Target, large ribosomal subunit protein eL14: MSAMEVGRVCVKLKGREAGRRCVIVDIIDRNYVLVTGPEDLTGVRRRRVNMSHLEPLDEKIDIERNATDEEVKAALTA

Starting nanobody, numbered sequentially along its chain: QVQLQESGGGLVQPGGSLRLSCAASGTFDIDLENGWYRQAPGKERELVASIGGYGLTAYAESVEGRFTISRDNVKNTLYLQMNSLKPEDTAMYYCRDYANNSWGQGTQVTVSS

The two are predicted to dock like this:
Amino acid sequence: MSAMEVGRVCVKLKGREAGRRCVIVDIIDRNYVLVTGPEDLTGVRRRRVNMSHLEPLDEKIDIERNATDEEVKAALTA
Amino acid sequence: QVQLQESGGGLVQPGGSLRLSCAASGTFDIDLENGWYRQAPGKERELVASIGGYGLTAYAESVEGRFTISRDNVKNTLYLQMNSLKPEDTAMYYCRDYANNSWGQGTQVTVSS
């Protein structure tokens, strides 16, 4: 089971973005994380999401907390 | 609602290959994530491989370099090419559509030592 942490690649399970890939860029609290696709790559907007609405994948990218959308896109497409 | 049907499982010797297929009743969206999971007796279901938009993939460490996930949008079929099979790969393999949280019924892969 892959941990919910900065750089974890996930799939959104709820809402109109369901089925789209995103990356955790910050841990807000016990229940919420900040994610981005980024939108121009995966269609997921940078926003707070409940962890229970995410499925972690067995992939993690090497980014710092609060990485910009451009940094995330570069890491995903490297 | 998407219905998923796996096929291609079977009995194979160690070192052998199999290609699993998952046919969808609807269209696999090239921008949405689909994946393969497996469950061995007495173990929890685990992610094997997934494929999303822009050619993005992810693989479990235990299968990386041996398995390849792909998707054919014309045939609406998800594939898992499994090479260099090991007894540890013995499991029921399931196709998943994340957007609808839909699962197929599974296809058995048995690698006899």

The site lay on the target's strands (V11, G19 to R21, E55), nearby loops (L13, L57, D58) and a helix (L41). In the binder's CDR1, L32 rested on target G19 and R20, while E33 touched V11, paired its backbone with G19 and formed a salt bridge with R21. In CDR2, Y54 lay against target L41, L56 and T57 met R21, and A58 joined framework L47 on target L57. In CDR3, R96 paired with target E55, and Y98 covered V11, L13 and E55. All structures and effects reported here were computed with a structure prediction model, not measured.

In round 1, D31E+Y59F+A99R sent computed binding sharply down. The original residues only grazed the target, at R20, D58 and A18/G19 respectively. Arginine may have been too large to replace A99, but the variant had no reliable pose in which to check this.

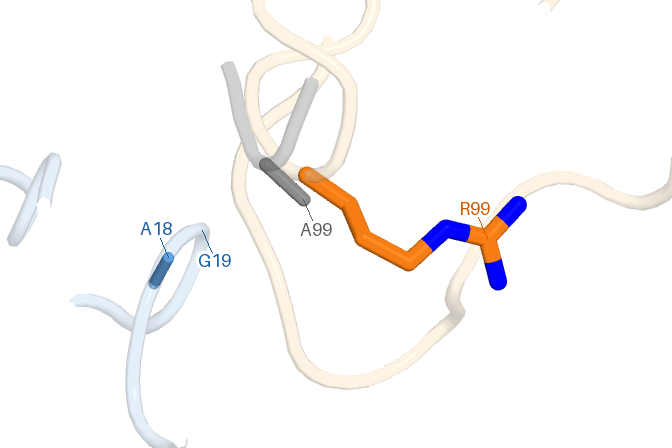
A99R overlaid on the earlier pose near target A18 and G19, with the old side chain gray, the new one orange and target residues blue. Dashes in these pictures mark polar contacts in a single prediction; some don't hold up in repeat predictions, and the text doesn't count them.

Round 2 tried G52I+L56F+T57N in CDR2, and computed binding fell steeply. All three positions had been near target R21, with L56 against its side chain and T57 making a backbone hydrogen bond. The model no longer placed the binder confidently, possibly because the added bulk crowded that arginine.

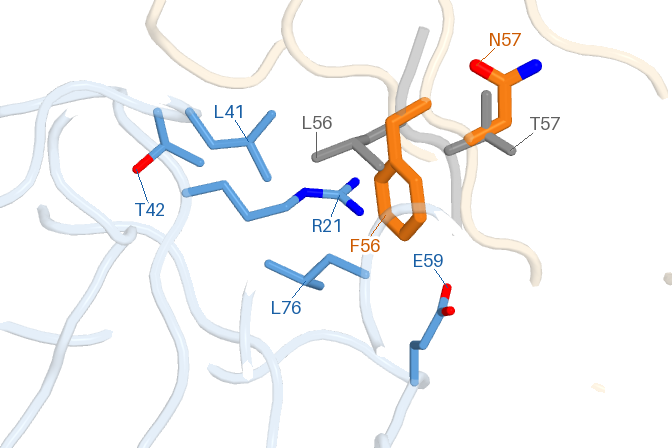
L56F+T57N overlaid on the earlier pose near target R21, L41 and E59.

With Y54R+Y98H in round 3, computed binding went far down. Both tyrosines had covered hydrophobic target residues, L41 for the first and V11 and L13 for the second. More polar replacements plausibly suited these patches less well, although no dependable complex emerged.

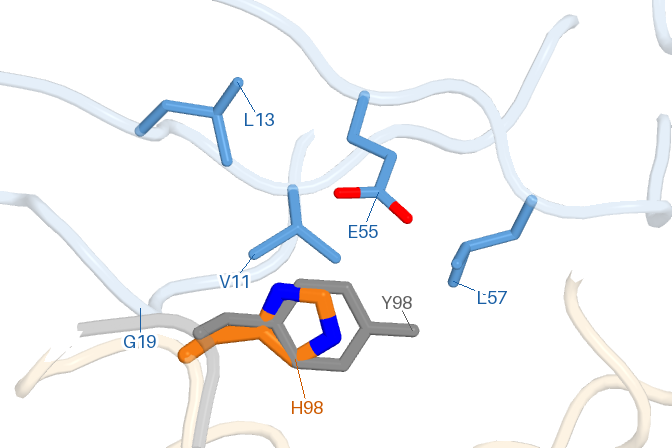
Y98H beside target V11, L13 and E55.

Round 4 made the single swap G53A, which lowered computed binding greatly and left the pose uncertain. The CDR2 glycine had no stable contact with the target, so lost contacts did not explain the result.

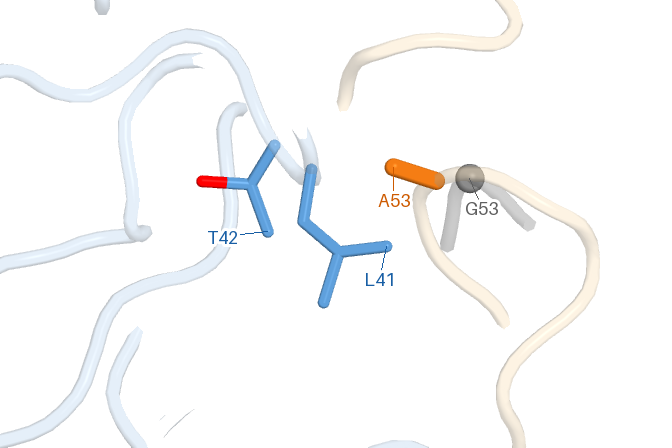
G53A overlaid on the earlier pose near target L41 and T42.

L32T+E33Y+S50M, in round 5, also brought a large fall in computed binding. It removed the leucine lying on target G19 and R20 and the glutamate paired with R21, and enlarged a CDR2 serine at the edge of contact. The missing salt bridge was a plausible cause, but the swaps were not separated and the pose was unresolved.

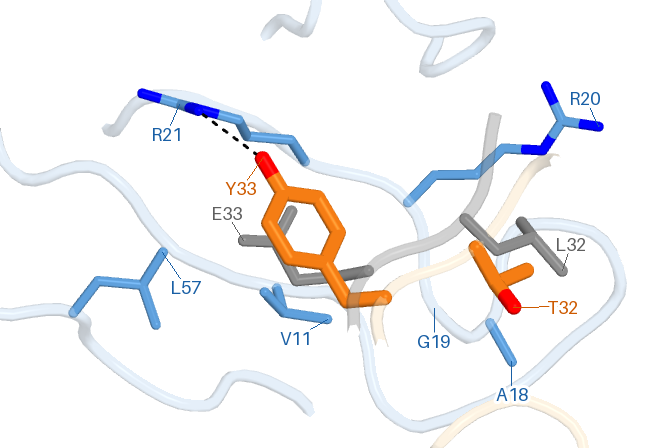
E33Y+L32T beside target V11, G19, R20 and R21.

In round 6, L32K+A58T+Y98W raised computed binding, and this became the best design so far. K32 kept the leucine's contacts and added a hydrogen bond to the backbone of target A18, despite lying near the like charge of R20. T58 still met target L57, extended to D58 and E59, and hydrogen-bonded to R21 and E59. W98 gave up target L13 but stayed on V11 and gained a hydrogen bond to E55.

Elsewhere, binder Y37 also bonded to target E55, and binder L56 reached L41. Each new side chain had added a polar contact while keeping some packing, which may explain the gain, though none could be credited alone.

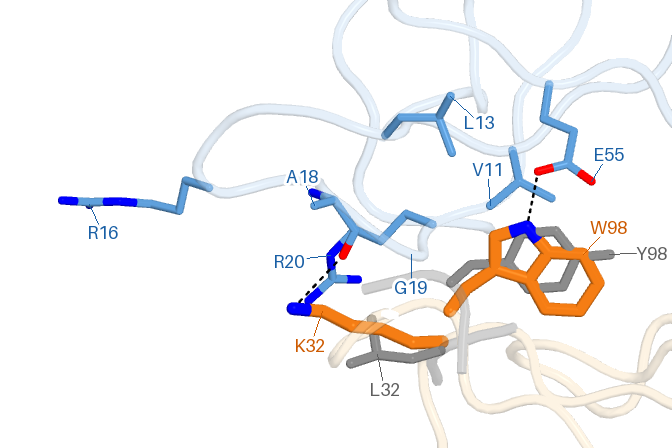
Y98W+L32K beside target V11, A18, G19, R20 and E55.

Round 7 applied D31R+Y54F to that design, and computed binding dropped sharply, with no trustworthy pose. Binder Y54 had by then been hydrogen-bonding to the backbone of target D40, which a phenylalanine side chain cannot do. D31R also put a positive charge near target R20, so either swap could have contributed.

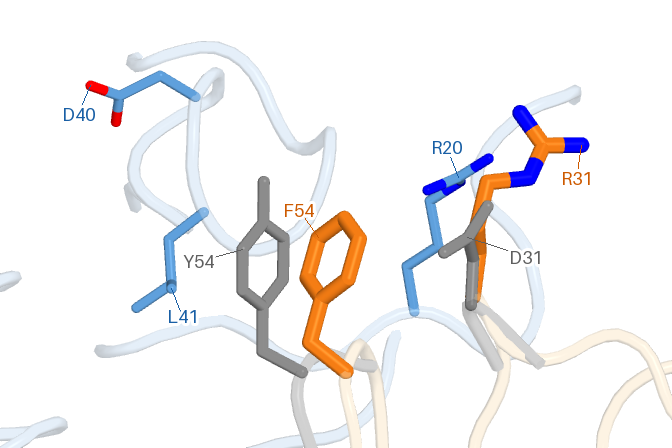
Y54F+D31R overlaid on the earlier pose near target R20, D40 and L41.

N34H, in round 8, moved computed binding up and was kept. Neither residue at this CDR1 position made lasting contact with the target, suggesting an indirect effect. Binder Y54 and L56 gained packing on target T77 and L76 respectively, while hydrogen bonds from binder K32 to target A18 and from binder E61 to target D58 disappeared.

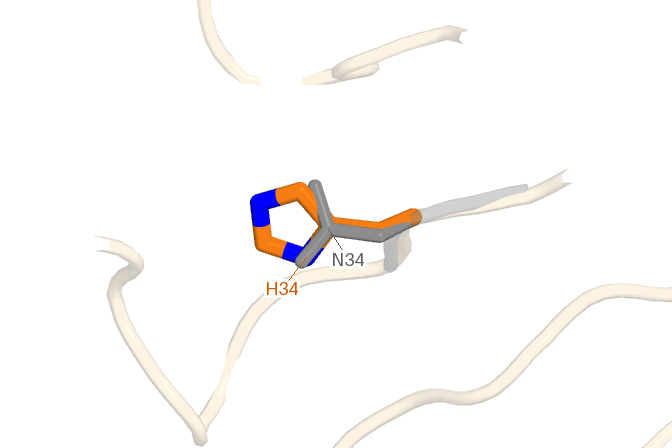
N34H, with no target residue close enough to draw.

Round 9 tested S50T, and computed binding went down. The serine had only brushed target R21 and L57, whereas threonine hydrogen-bonded to R21, and binder E33 packed against it too. However, binder T58 lost its own bond to R21, and the contacts with target L76 and T77 vanished. The new hydrogen bond may simply have displaced a more useful one.

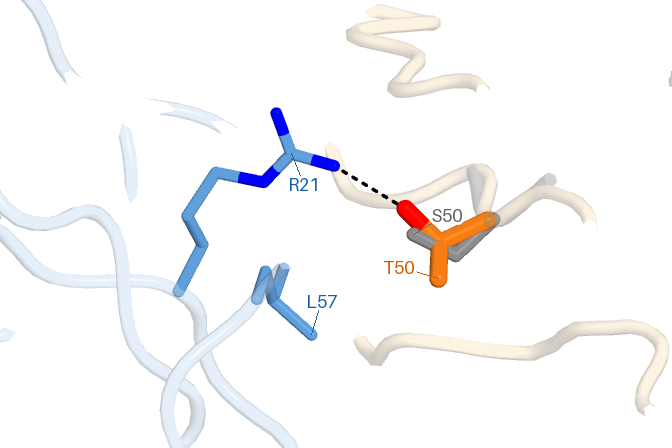
S50T beside target R21 and L57.

G52Q+L56W+T57N, in round 10, cut computed binding heavily. Binder L56 had been nestled among target R21, L41 and L76, with G52 and T57 close to R21. No confident placement remained, and, as in round 2, larger side chains may have overfilled this space.

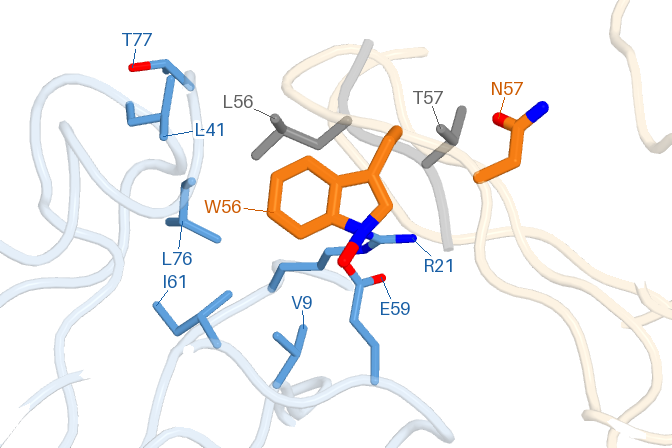
L56W+T57N beside target R21, L41, E59 and L76.

For K32P+G52Y+A99G in round 11, computed binding was again far down, and the complex was poorly defined. K32 had lain along target A18 to R20, while the other two positions made only glancing contact. Proline could have distorted the backbone next to binder E33, or tyrosine could have crowded target R21.

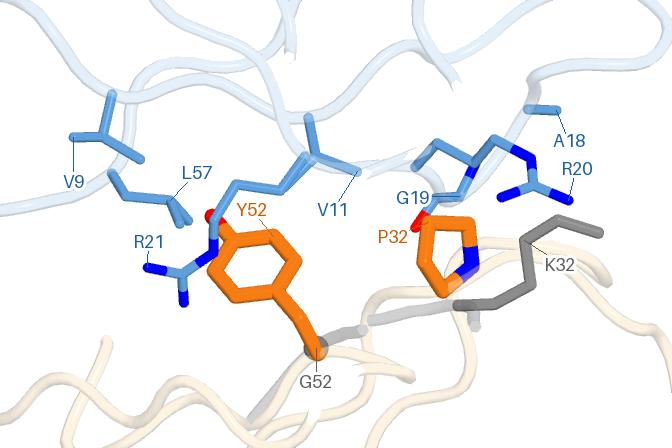
K32P+G52Y overlaid on the earlier pose near target A18, G19, R20 and R21.

In round 12, S50I left computed binding about unchanged and was not retained. Isoleucine packed on target L57 and binder E33 on R21, perhaps offsetting lost contacts with target L76 and T77. Unlike threonine, it spared the bond between binder T58 and target R21, which may be why it fared better.

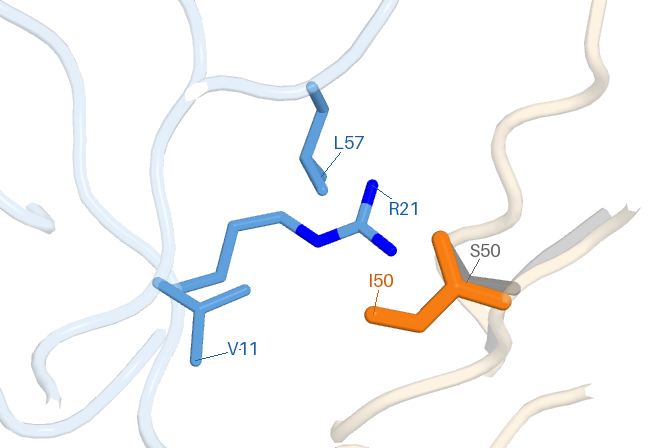
S50I beside target V11, R21 and L57.

Round 13 combined Y54F+T58L+A99D, and computed binding fell a long way. Leucine could not reproduce the hydrogen bonds from binder T58 to target R21 and E59. The variant also removed the hydroxyl of Y54 and put a charge near target A18 and G19. Without a reliable pose, these effects could not be told apart.

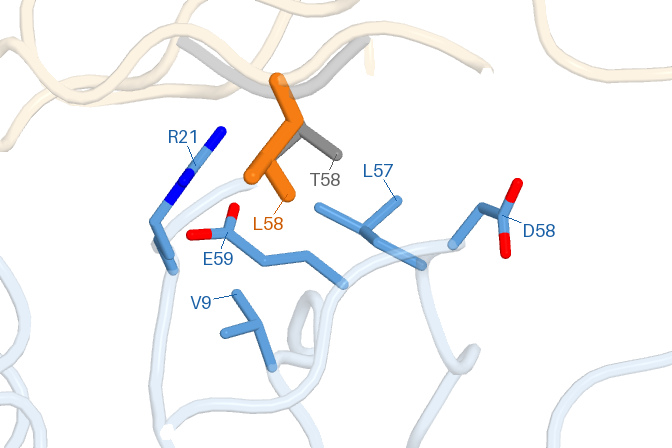
T58L overlaid on the earlier pose near target R21, L57, D58 and E59.

With F28L+G53A in round 14, computed binding went up, giving a new best design so far. Position 28 in CDR1 had no steady target contact before or after. A53 now rested its methyl group on target T42, while binder Y54 lost contact with T77. G53A alone had been strongly unfavorable in round 4, so its effect apparently depended on F28L, on the swaps kept in between, or on both.

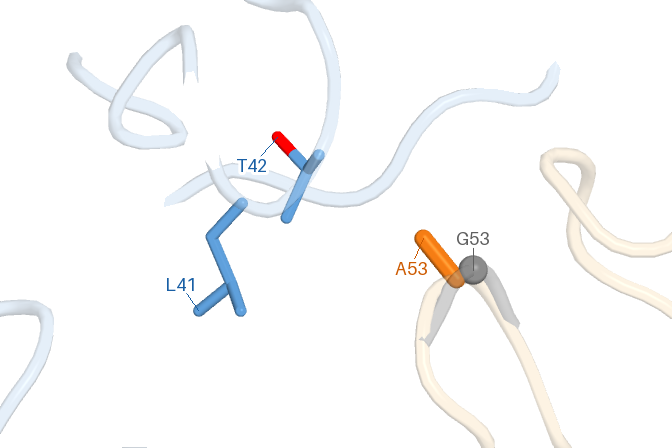
G53A beside target L41 and T42.

Round 15 introduced I30S+Y54P, which took computed binding steeply down and left no convincing pose. I30 in CDR1 had made no persistent contact, whereas Y54 had covered target L41.

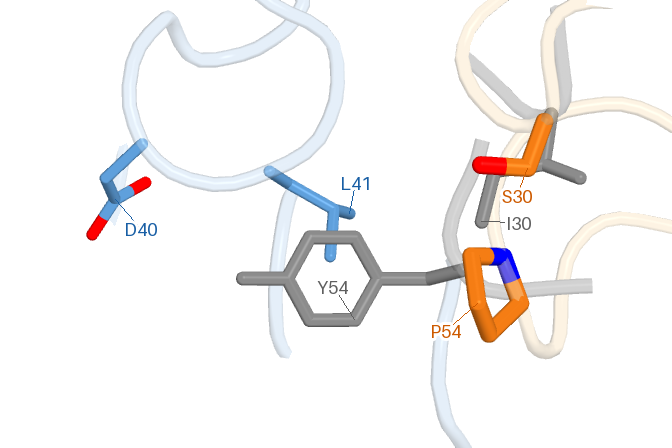
Y54P+I30S overlaid on the earlier pose near target D40 and L41.

Y54P alone, in round 16, likewise produced a large drop in computed binding and an uncertain pose. This swap was therefore enough to account for round 15. Proline removed the aromatic ring from target L41 and probably constrained the CDR2 backbone as well.

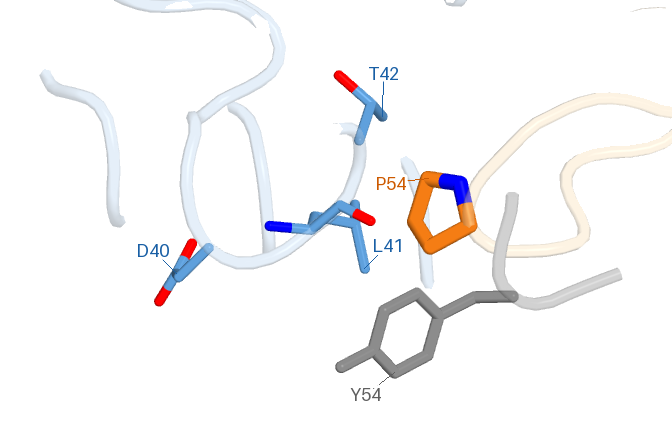
Y54P overlaid on the earlier pose near target D40, L41 and T42.

In round 17, N100S held computed binding roughly level and was not carried forward. Neither side chain at this CDR3 position engaged the target consistently.

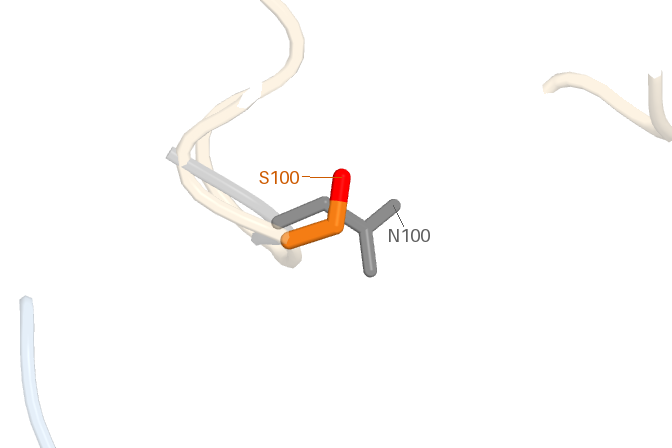
N100S, with no target residue within drawing range.

Round 18 tested I30S by itself, and computed binding was essentially the same, so the swap was not adopted. Serine, like isoleucine, made no stable target contact, further implicating the proline in round 15.

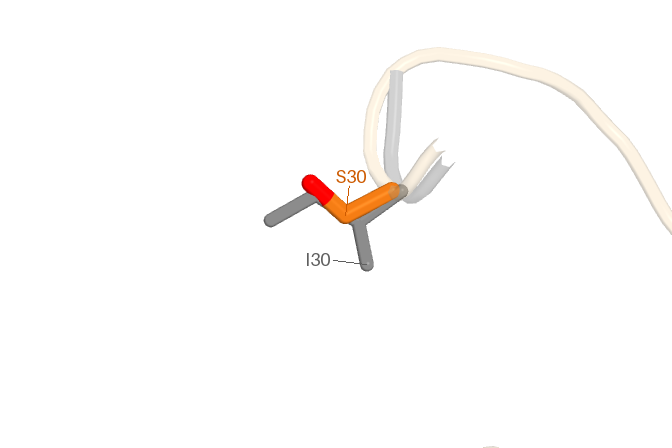
I30S, with no target residue near enough to show.

The best design overall was that of round 14, carrying F28L+L32K+N34H+G53A+A58T+Y98W. Its computed binding was far above that of the starting nanobody, and its interface was predicted with confidence.

Final sequence: QVQLQESGGGLVQPGGSLRLSCAASGTLDIDKEHGWYRQAPGKERELVASIGAYGLTTYAESVEGRFTISRDNVKNTLYLQMNSLKPEDTAMYYCRDWANNSWGQGTQVTVSS

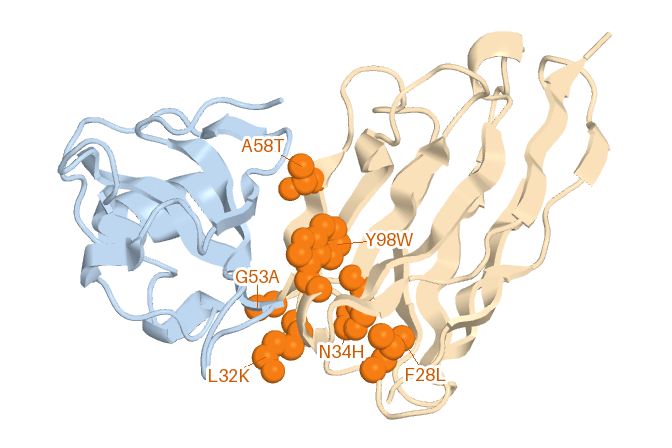
The final complex, with the target pale blue, the binder pale orange and side chains that differ from the start as orange spheres.

For this target, the predictions favored a binder organized around target R21 and E55. R21 was met by an acid at binder position 33, a leucine at 56 and a small hydroxyl side chain at 58, which also bonded to target E59. E55 was met by binder R96 and by hydrogen bonds from Y37 and W98. Packing came from binder W98 and E33 on target V11, K32 along G19 and R20, L47 and T58 on L57, and Y54 and L56 on L41. Alanine at binder 53 and histidine at 34 belonged to the favored combination, although the first depended on context and the second seemed to act indirectly.

The predictions disfavored proline at binder 54 and, less strongly, threonine at 50. Every variant that replaced Y54, enlarged G52 or L56, or changed E33 or A99 also fared badly, though almost all of that evidence came from combined swaps. Serine at binder 30 or 100, outside the contact surface, made little predicted difference.